# A minibinder on the helical surface of a SpoIIAA-like protein

A phenylalanine beside a proline marked one end of the site on the target, a SpoIIAA-like protein from Alphaproteobacteria. Its ring offered a nonpolar surface, and its backbone a hydrogen-bonding partner. All structures and binding outcomes described here were computed, not measured.

Target sequence: MFEILAESTPDILAIRISGKLDKSDYDRLHPWLDQRLHEQPRPAMLIVMEDFRGWDSLGAVVEDIKLDMAHHDDLRRIAMVGDQAWQKWMAMIAVPFVSAEIRYFDANEIDLARIWLRGSGNGNG

Starting 65-residue minibinder: NFPEVFPFLLEMSLDLQYYKGDEKKYREKIKEYIEILKEFKKEEKEPYFKEIYQIFIERGEELLQ

The predicted pose of the binder on its target:
Amino acid sequence: MFEILAESTPDILAIRISGKLDKSDYDRLHPWLDQRLHEQPRPAMLIVMEDFRGWDSLGAVVEDIKLDMAHHDDLRRIAMVGDQAWQKWMAMIAVPFVSAEIRYFDANEIDLARIWLRGSGNGNG
Amino acid sequence: NFPEVFPFLLEMSLDLQYYKGDEKKYREKIKEYIEILKEFKKEEKEPYFKEIYQIFIERGEELLQ
Repeated sequence: MFEILAESTPDILAIRISGKLDKSDYDRLHPWLDQRLHEQPRPAMLIVMEDFRGWDSLGAVVEDIKLDMAHHDDLRRIAMVGDQAWQKWMAMIAVPFVSAEIRYFDANEIDLARIWLRGSGNGNG
Repeated sequence: NFPEVFPFLLEMSLDLQYYKGDEKKYREKIKEYIEILKEFKKEEKEPYFKEIYQIFIERGEELLQ
């Protein structure tokens, strides 16, 4: 499941993902992200992974990859906040293929993630 | 299958990141990985994995433009 966080703004988008993501989650995420990117170019993005256990199918994995590649030049920074090592490794796959700076933060570092997304210069990238 | 595809994609990503500072080597590596992905796609029987390989092939080709 994904949900839009109350802290989401046009300049810094924020979502939470939890459980297993399926194709219906991506059917909702694609148009939401498209609309946000139409309203403001190159926002930053916070992705909070809370009890995130991956994808329910290969079809959902394909949809995730399509989303990343369709928007490979549309975000300036992506902070991924999680609590498991595999989540970090999955995030690293996209790094050479997108223009956004991507950083992984442990769950207890979410305030550092927010600071880094604002571009304060102390994100230690 | 899942275990083989993801370890390969991760290895590819880390290798490309390593060579990012050397434009000539970086471009050579992208070309090498495109050819490897084409061979994987050719031999792959699972339609979803074929699609994954194709997405990365196309993105790699865009990076070379």

That phenylalanine, target F97, met both the first and third helices of the binder. The first helix lay along the target stretch from W89 to F97, while the third followed target L58, V62, I65, K66 and M69. Each trial modified the current lead, the best design up to that point.

## Around target I93 and F97

Trial 1 combined the binder replacements L9→K, L10→Y and F56→M, and against the starting design it was predicted to be far worse. Binder L9 had rested on target I93, L10 on target W89 and I93, and F56 across target I65, M69, I93 and F97. The variant could not be placed reliably. A charge brought against a nonpolar surface, or the loss of the bridging ring, could have been responsible.

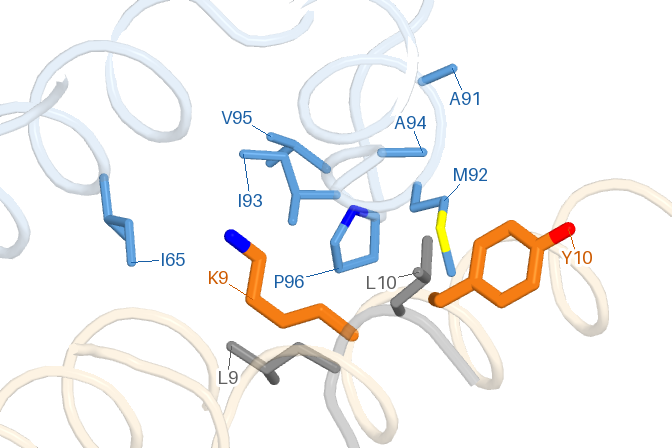
L9→K and L10→Y near target M92, I93 and P96, with old side chains gray, new ones orange and target residues blue. Throughout, dashed lines are the polar contacts of just the one model drawn; only those that persist from model to model count as bonds in the text.

In trial 2, the predicted outcome of G60→S was a gain in binding. The glycine, in the binder's third helix, had made no lasting contact, and serine only grazed target F97. Elsewhere, binder S13 lost its hydrogen bond to the backbone of target I93, and binder Q17 left target P96. These contacts hardly explained the gain, but replacing a flexible glycine may have steadied the helix. This variant became the current lead.

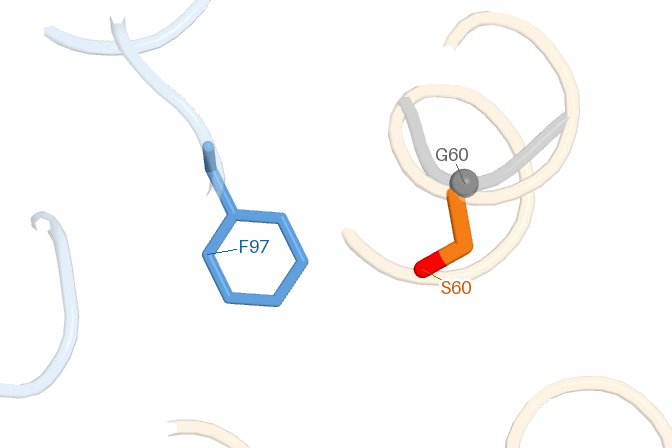
G60→S beside target F97.

Trial 3 introduced S13→A, L16→I and I55→L, which, per the model, probably left recognition of the target intact. Binder A13 gave up serine's hydrogen bond to the backbone of target M92 but stayed against I93 and P96. Binder I16 covered target P96 and F97 as leucine had, while binder L55 kept target I65 and exchanged M69 for K66. The largely preserved nonpolar packing fitted the even result, and the current lead stayed.

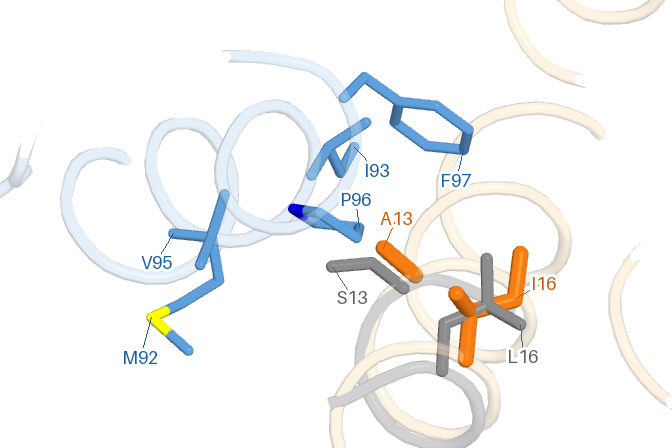
S13→A and L16→I with target M92, I93, P96 and F97.

Trial 4 set L9→V, E51→D and F56→I against the current lead, and the prediction was far worse. Binder L9 had touched target I93, binder E51 had lain on target V62 and formed a salt bridge with K66, and binder F56 had spanned the site's centre. No dependable complex emerged. Every new side chain was smaller, so lost reach was a plausible cause, though no single replacement could be blamed.

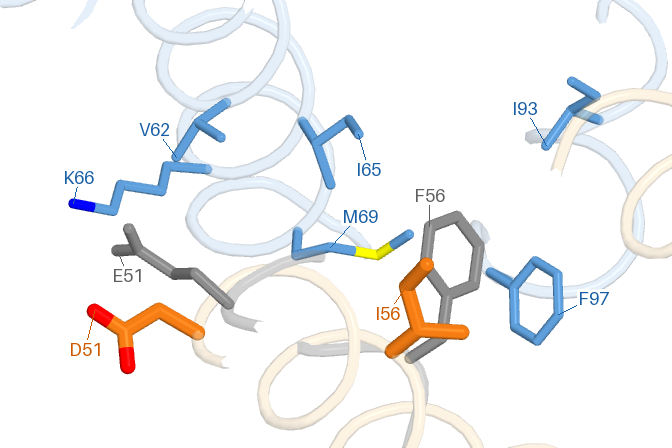
F56→I and E51→D near target I65, K66 and F97, with the variant laid onto the earlier design's pose.

In trial 5, the computed outcome of F2→L, S13→A and I55→L was stronger binding. Binder F2, in a loop, had touched target L58, whereas leucine found no steady partner. Binder A13 again sat on target I93 and P96 without a hydrogen bond, and binder L55 again traded target M69 for K66. Alanine and leucine both suit helices, but the same pair had brought no gain in trial 3, so the source of the improvement remained uncertain. All three replacements entered the current lead.

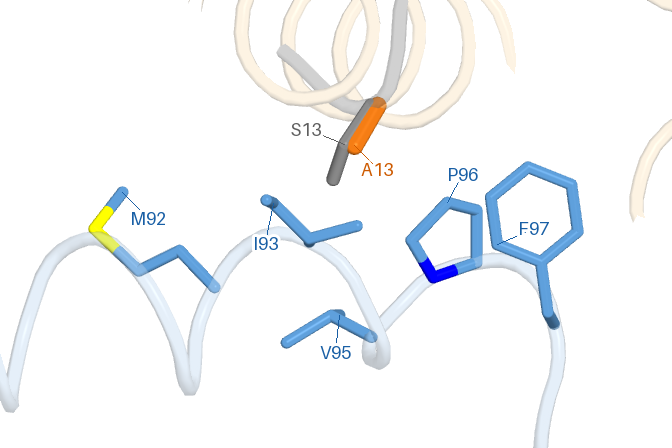
S13→A with target M92, I93 and P96.

## The two ends, at target L58 and P96

Trial 6 brought L16→I, Y48→D and F49→L, and modelled recognition was probably unchanged. Binder Y48 had covered target L58, G59 and V62. Aspartate still touched L58 and V62 and formed a hydrogen bond to the G59 backbone, perhaps compensating for the missing ring. Binder L49 lost phenylalanine's contact with target L58, binder I16 kept target P96 and F97, and binder I52 newly reached target V61. Nothing was carried forward.

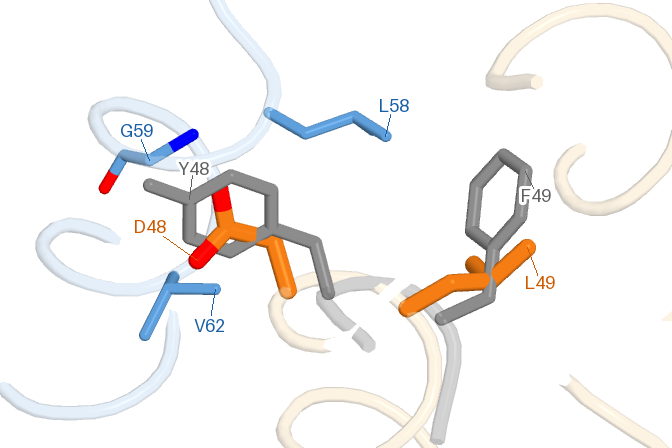
Y48→D and F49→L with target L58, G59 and V62.

Compared with the current lead, trial 7, carrying D15→E, L16→I and E46→N, was predicted to be worse. Neither acid at binder position 15 engaged the target steadily, and isoleucine preserved the packing against target P96 and F97. The visible difference lay in a binder loop, where E46 had leaned on target L58 and asparagine scarcely reached it.

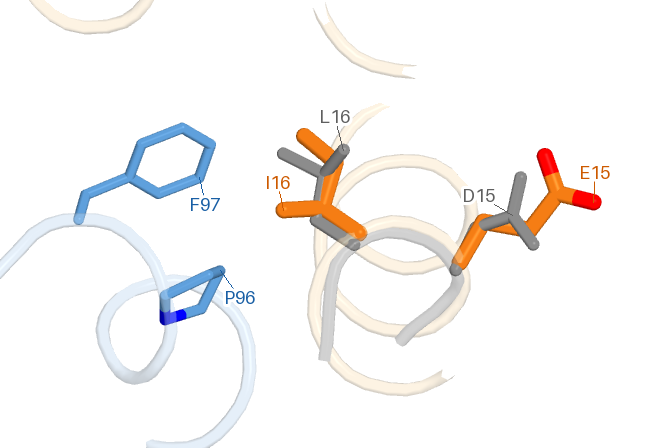
L16→I and D15→E with target P96 and F97.

Trial 8 made E46→N alone, and its predicted outcome was a loss of binding. Contact with target L58 again faded, so this replacement was enough to account for the preceding result. Asparagine is shorter than glutamate and uncharged, and either difference could have mattered.

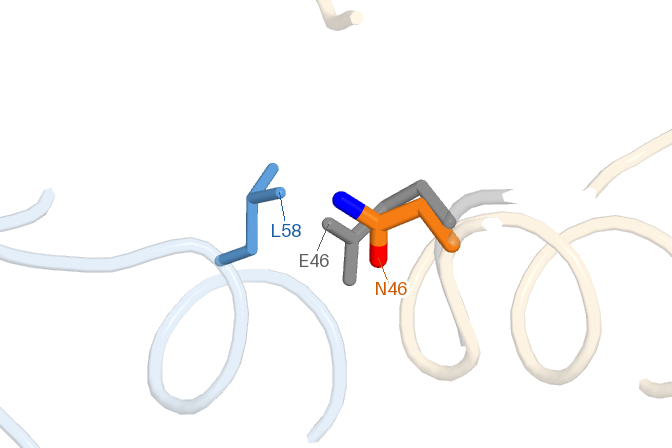
E46→N beside target L58.

Per the model, the trial 9 replacements L16→T, I52→W and F56→L probably impaired recognition severely. Binder L16 had covered target P96 and F97, binder I52 had fitted against target V62 and I65, and binder F56 had linked the two target stretches. No trustworthy pose remained. Tryptophan may have crowded the centre while the smaller threonine and leucine left gaps.

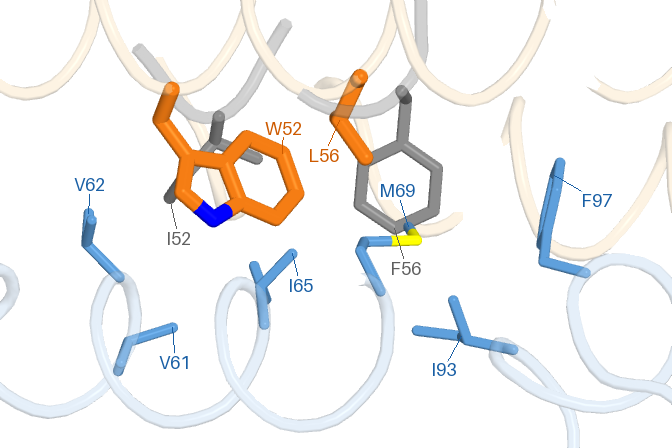
F56→L and I52→W near target V62, I65, I93 and F97, with the variant superimposed on the earlier design's pose.

Trial 10 compared L16→I alone with the current lead, and the two were predicted to be equivalent. Isoleucine met target P96 and F97 just as leucine had, while binder F6 shifted from target V61 to W89 and I93. This patch apparently accepted either branching pattern in a nonpolar side chain of that size. Leucine was retained.

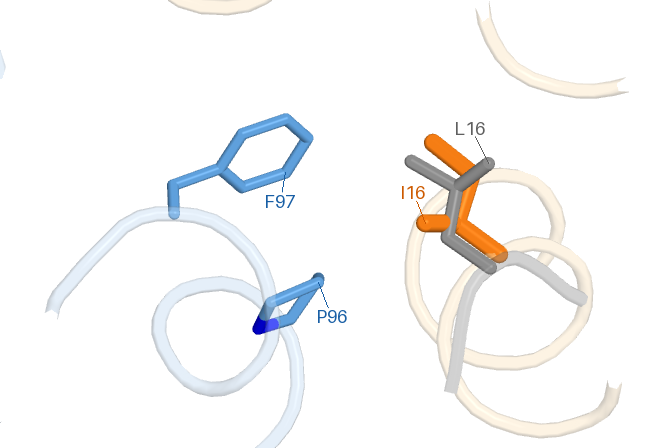
L16→I against target P96 and F97.

In trial 11, the computed outcome of E46→M was a large loss of binding. Glutamate's contact with target L58 disappeared, methionine settled nowhere on the target, and binder F6 moved from target V61 to I93. Since a long neutral side chain had now fared poorly as well as a short one, the carboxylate seemed important, although no salt bridge was seen to explain why.

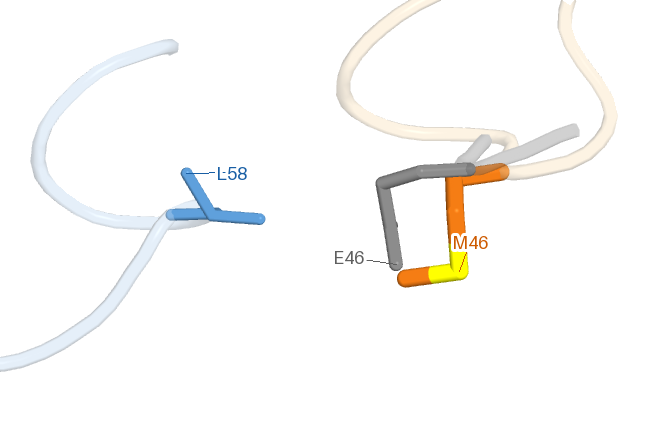
E46→M near target L58.

Trial 12 joined F6→W, L55→I and L63→R, which in the model probably weakened recognition greatly. Binder W6 kept target V61 and added M90, and binder I55 returned from target K66 to M69. Binder R63 exchanged leucine's packing on target F97 for a hydrogen bond to the target P96 backbone. Earlier leads had carried I55, so the bulky tryptophan or the lost nonpolar cover on F97 seemed likelier causes, though neither was isolated.

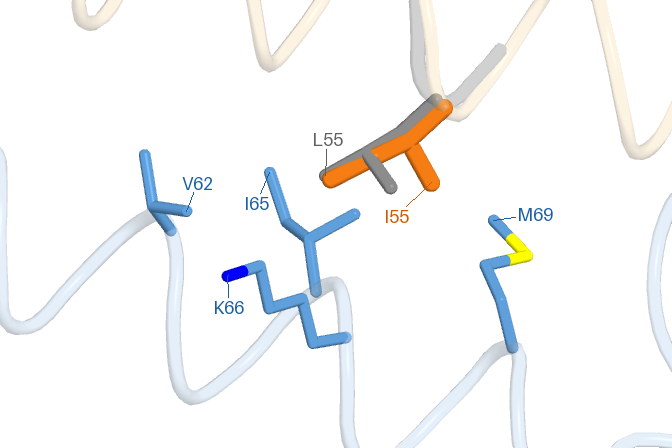
L55→I among target V62, I65, K66 and M69.

Against the current lead, Y48→T in trial 13 was predicted to be far worse. Threonine held target L58 but lost the ring's contacts with G59 and V62, and binder E46 also slipped off L58. Aspartate had kept all of tyrosine's partners in trial 6, which suggested that coverage of this patch mattered more than aromatic character.

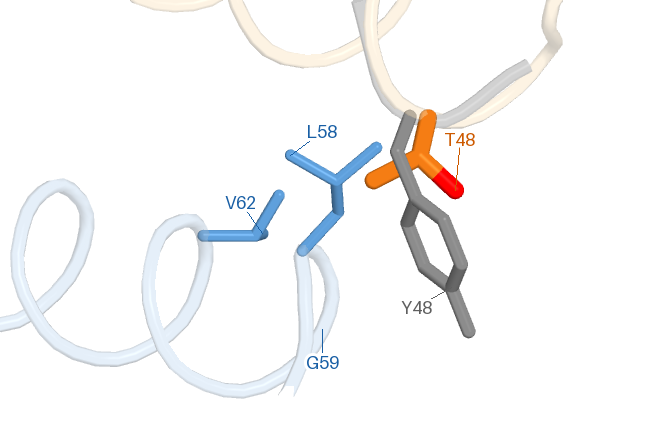
Y48→T with target L58, G59 and V62.

## The flanks, at target W89 and K66

In trial 14, the predicted outcome of L10→M, A13→L and Y48→Q was a steep fall in binding. Binder L10 had lain on target W89 and I93, binder A13 on target I93 and P96, and binder Y48 over the patch around target G59. The variant had no well-defined placement. Leucine may have been too large for alanine's space, but its effect could not be separated from the others.

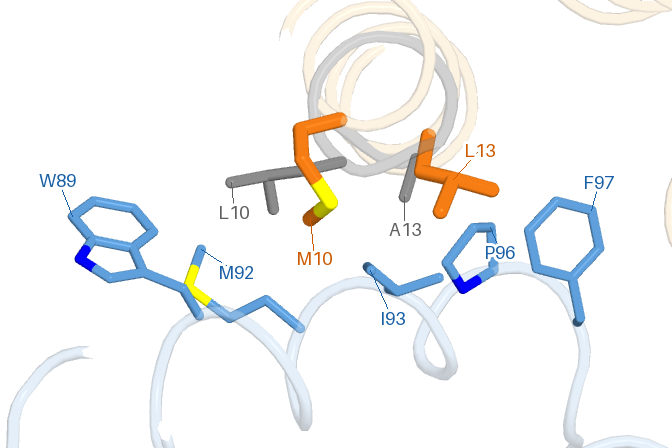
A13→L and L10→M near target W89, I93 and P96, with the variant overlaid on the earlier design's pose.

Per the model, E51→W in trial 15 probably damaged recognition badly. Glutamate had laid its stem on target V62 and paired its charge with target K66, whereas the tryptophan variant yielded no reliable arrangement. A large neutral ring could not form that salt bridge, and its bulk may have added to the cost.

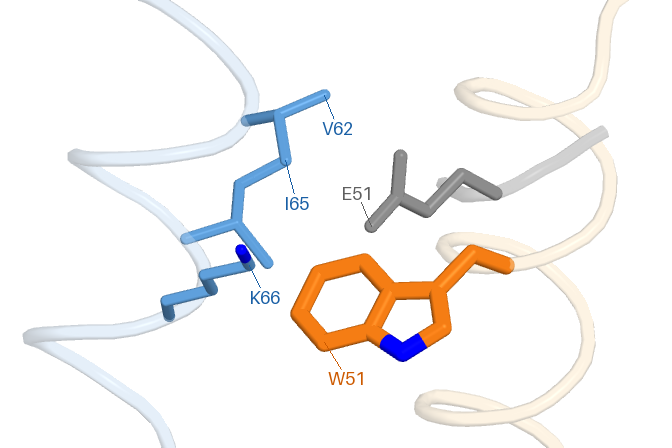
E51→W with target V62, I65 and K66.

Trial 16 set L10→Y against the current lead, and the prediction was worse. Tyrosine kept leucine's contacts with target W89 and I93 and even added M92, so lost contact did not explain the result. A rigid ring with a polar tip may have fitted this nonpolar patch less well. The loss was milder than in trial 1, implying that L9→K, F56→M or both had contributed there.

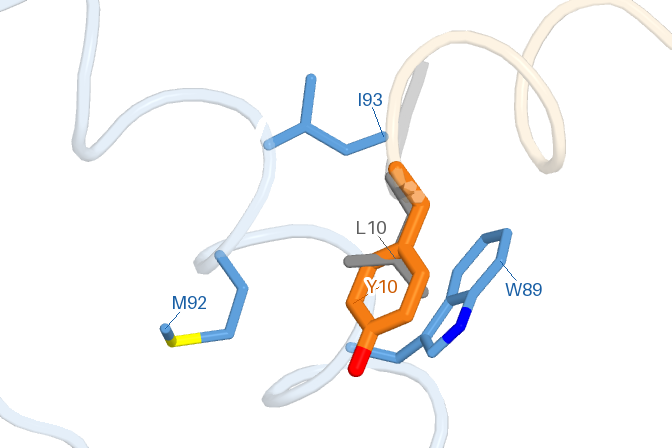
L10→Y against target W89, M92 and I93.

In trial 17, the computed outcome of L55→P was a large drop in binding. Proline kept target I65 but lost K66. The salt bridge from binder E51 to target K66 also vanished, as did the contact of binder E46 with target L58. Proline lacks the backbone hydrogen that a helix relies on, so distortion of the third helix probably spread the damage.

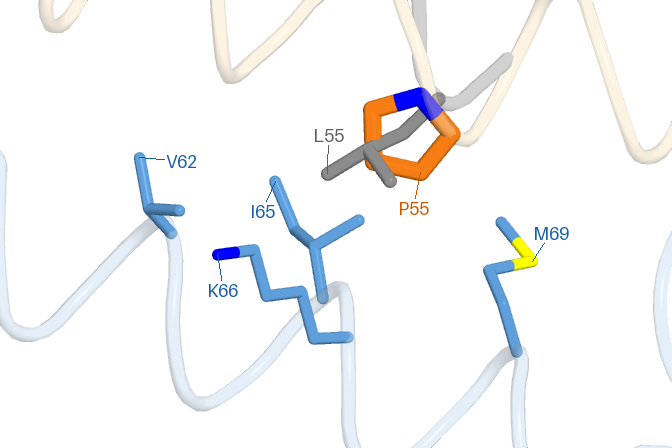
L55→P among target V62, I65, K66 and M69.

Trial 18 made I52→M, which, per the model, probably impaired recognition sharply. Isoleucine had nestled against target V62 and I65, and with methionine the binder could not be positioned with confidence. Both side chains are nonpolar and similar in volume, so the compact, branched shape seemed to matter. The poor result of trial 9, which placed tryptophan here, was consistent with that reading.

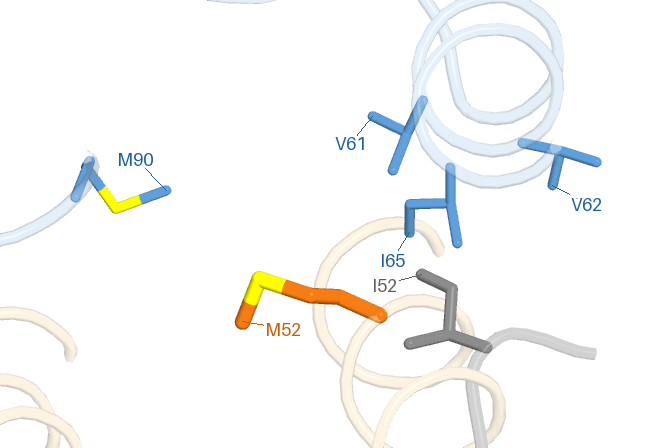
I52→M with target V61, V62, I65 and M90.

## The whole interface

The best design overall came from trial 5 and carried F2→L, S13→A, I55→L and G60→S. It was predicted to bind better than the starting design, and its interface was modelled with confidence.

Final sequence: NLPEVFPFLLEMALDLQYYKGDEKKYREKIKEYIEILKEFKKEEKEPYFKEIYQLFIERSEELLQ

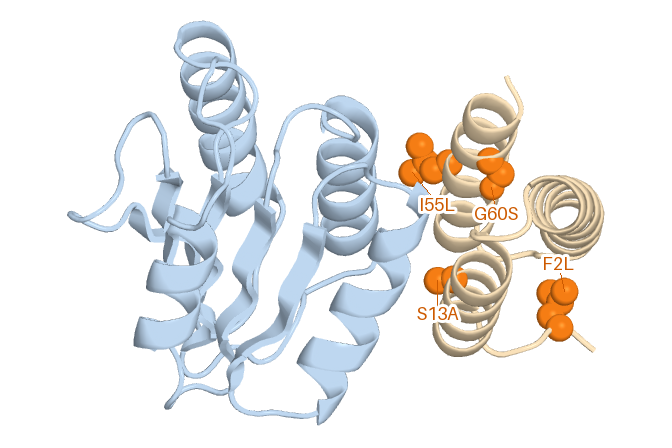
The final complex, with the target pale blue, the binder pale orange and the side chains that differed from the start as orange spheres.

The predictions favored a closely fitted nonpolar core. Binder I52 supplied a branched side chain for target V62 and I65, and binder F56 a ring spanning target I65, M69, I93 and F97. Every variant lacking that ring fared far worse, though always alongside other replacements. On the binder's first helix, the favored pattern was leucine at 9 and 10 against target I93, a small residue at 13, and leucine or isoleucine at 16. Binder M12, R59 and L63 completed the cover of target F97, with R59 hydrogen bonding to its backbone and to target H72, although M12 and R59 were never varied.

Around that core, the predictions favored binder glutamates at 46 and 51, the latter paired with target K66. They also favored a side chain at binder position 48 able to span target L58, G59 and V62, leucine or isoleucine at binder position 55, and serine over glycine at 60. They weighed against neutral replacements for those glutamates, threonine at 48, methionine at 52, proline at 55 and tyrosine at 10. On this surface, matching shape and charge appeared to count for more than adding bulk.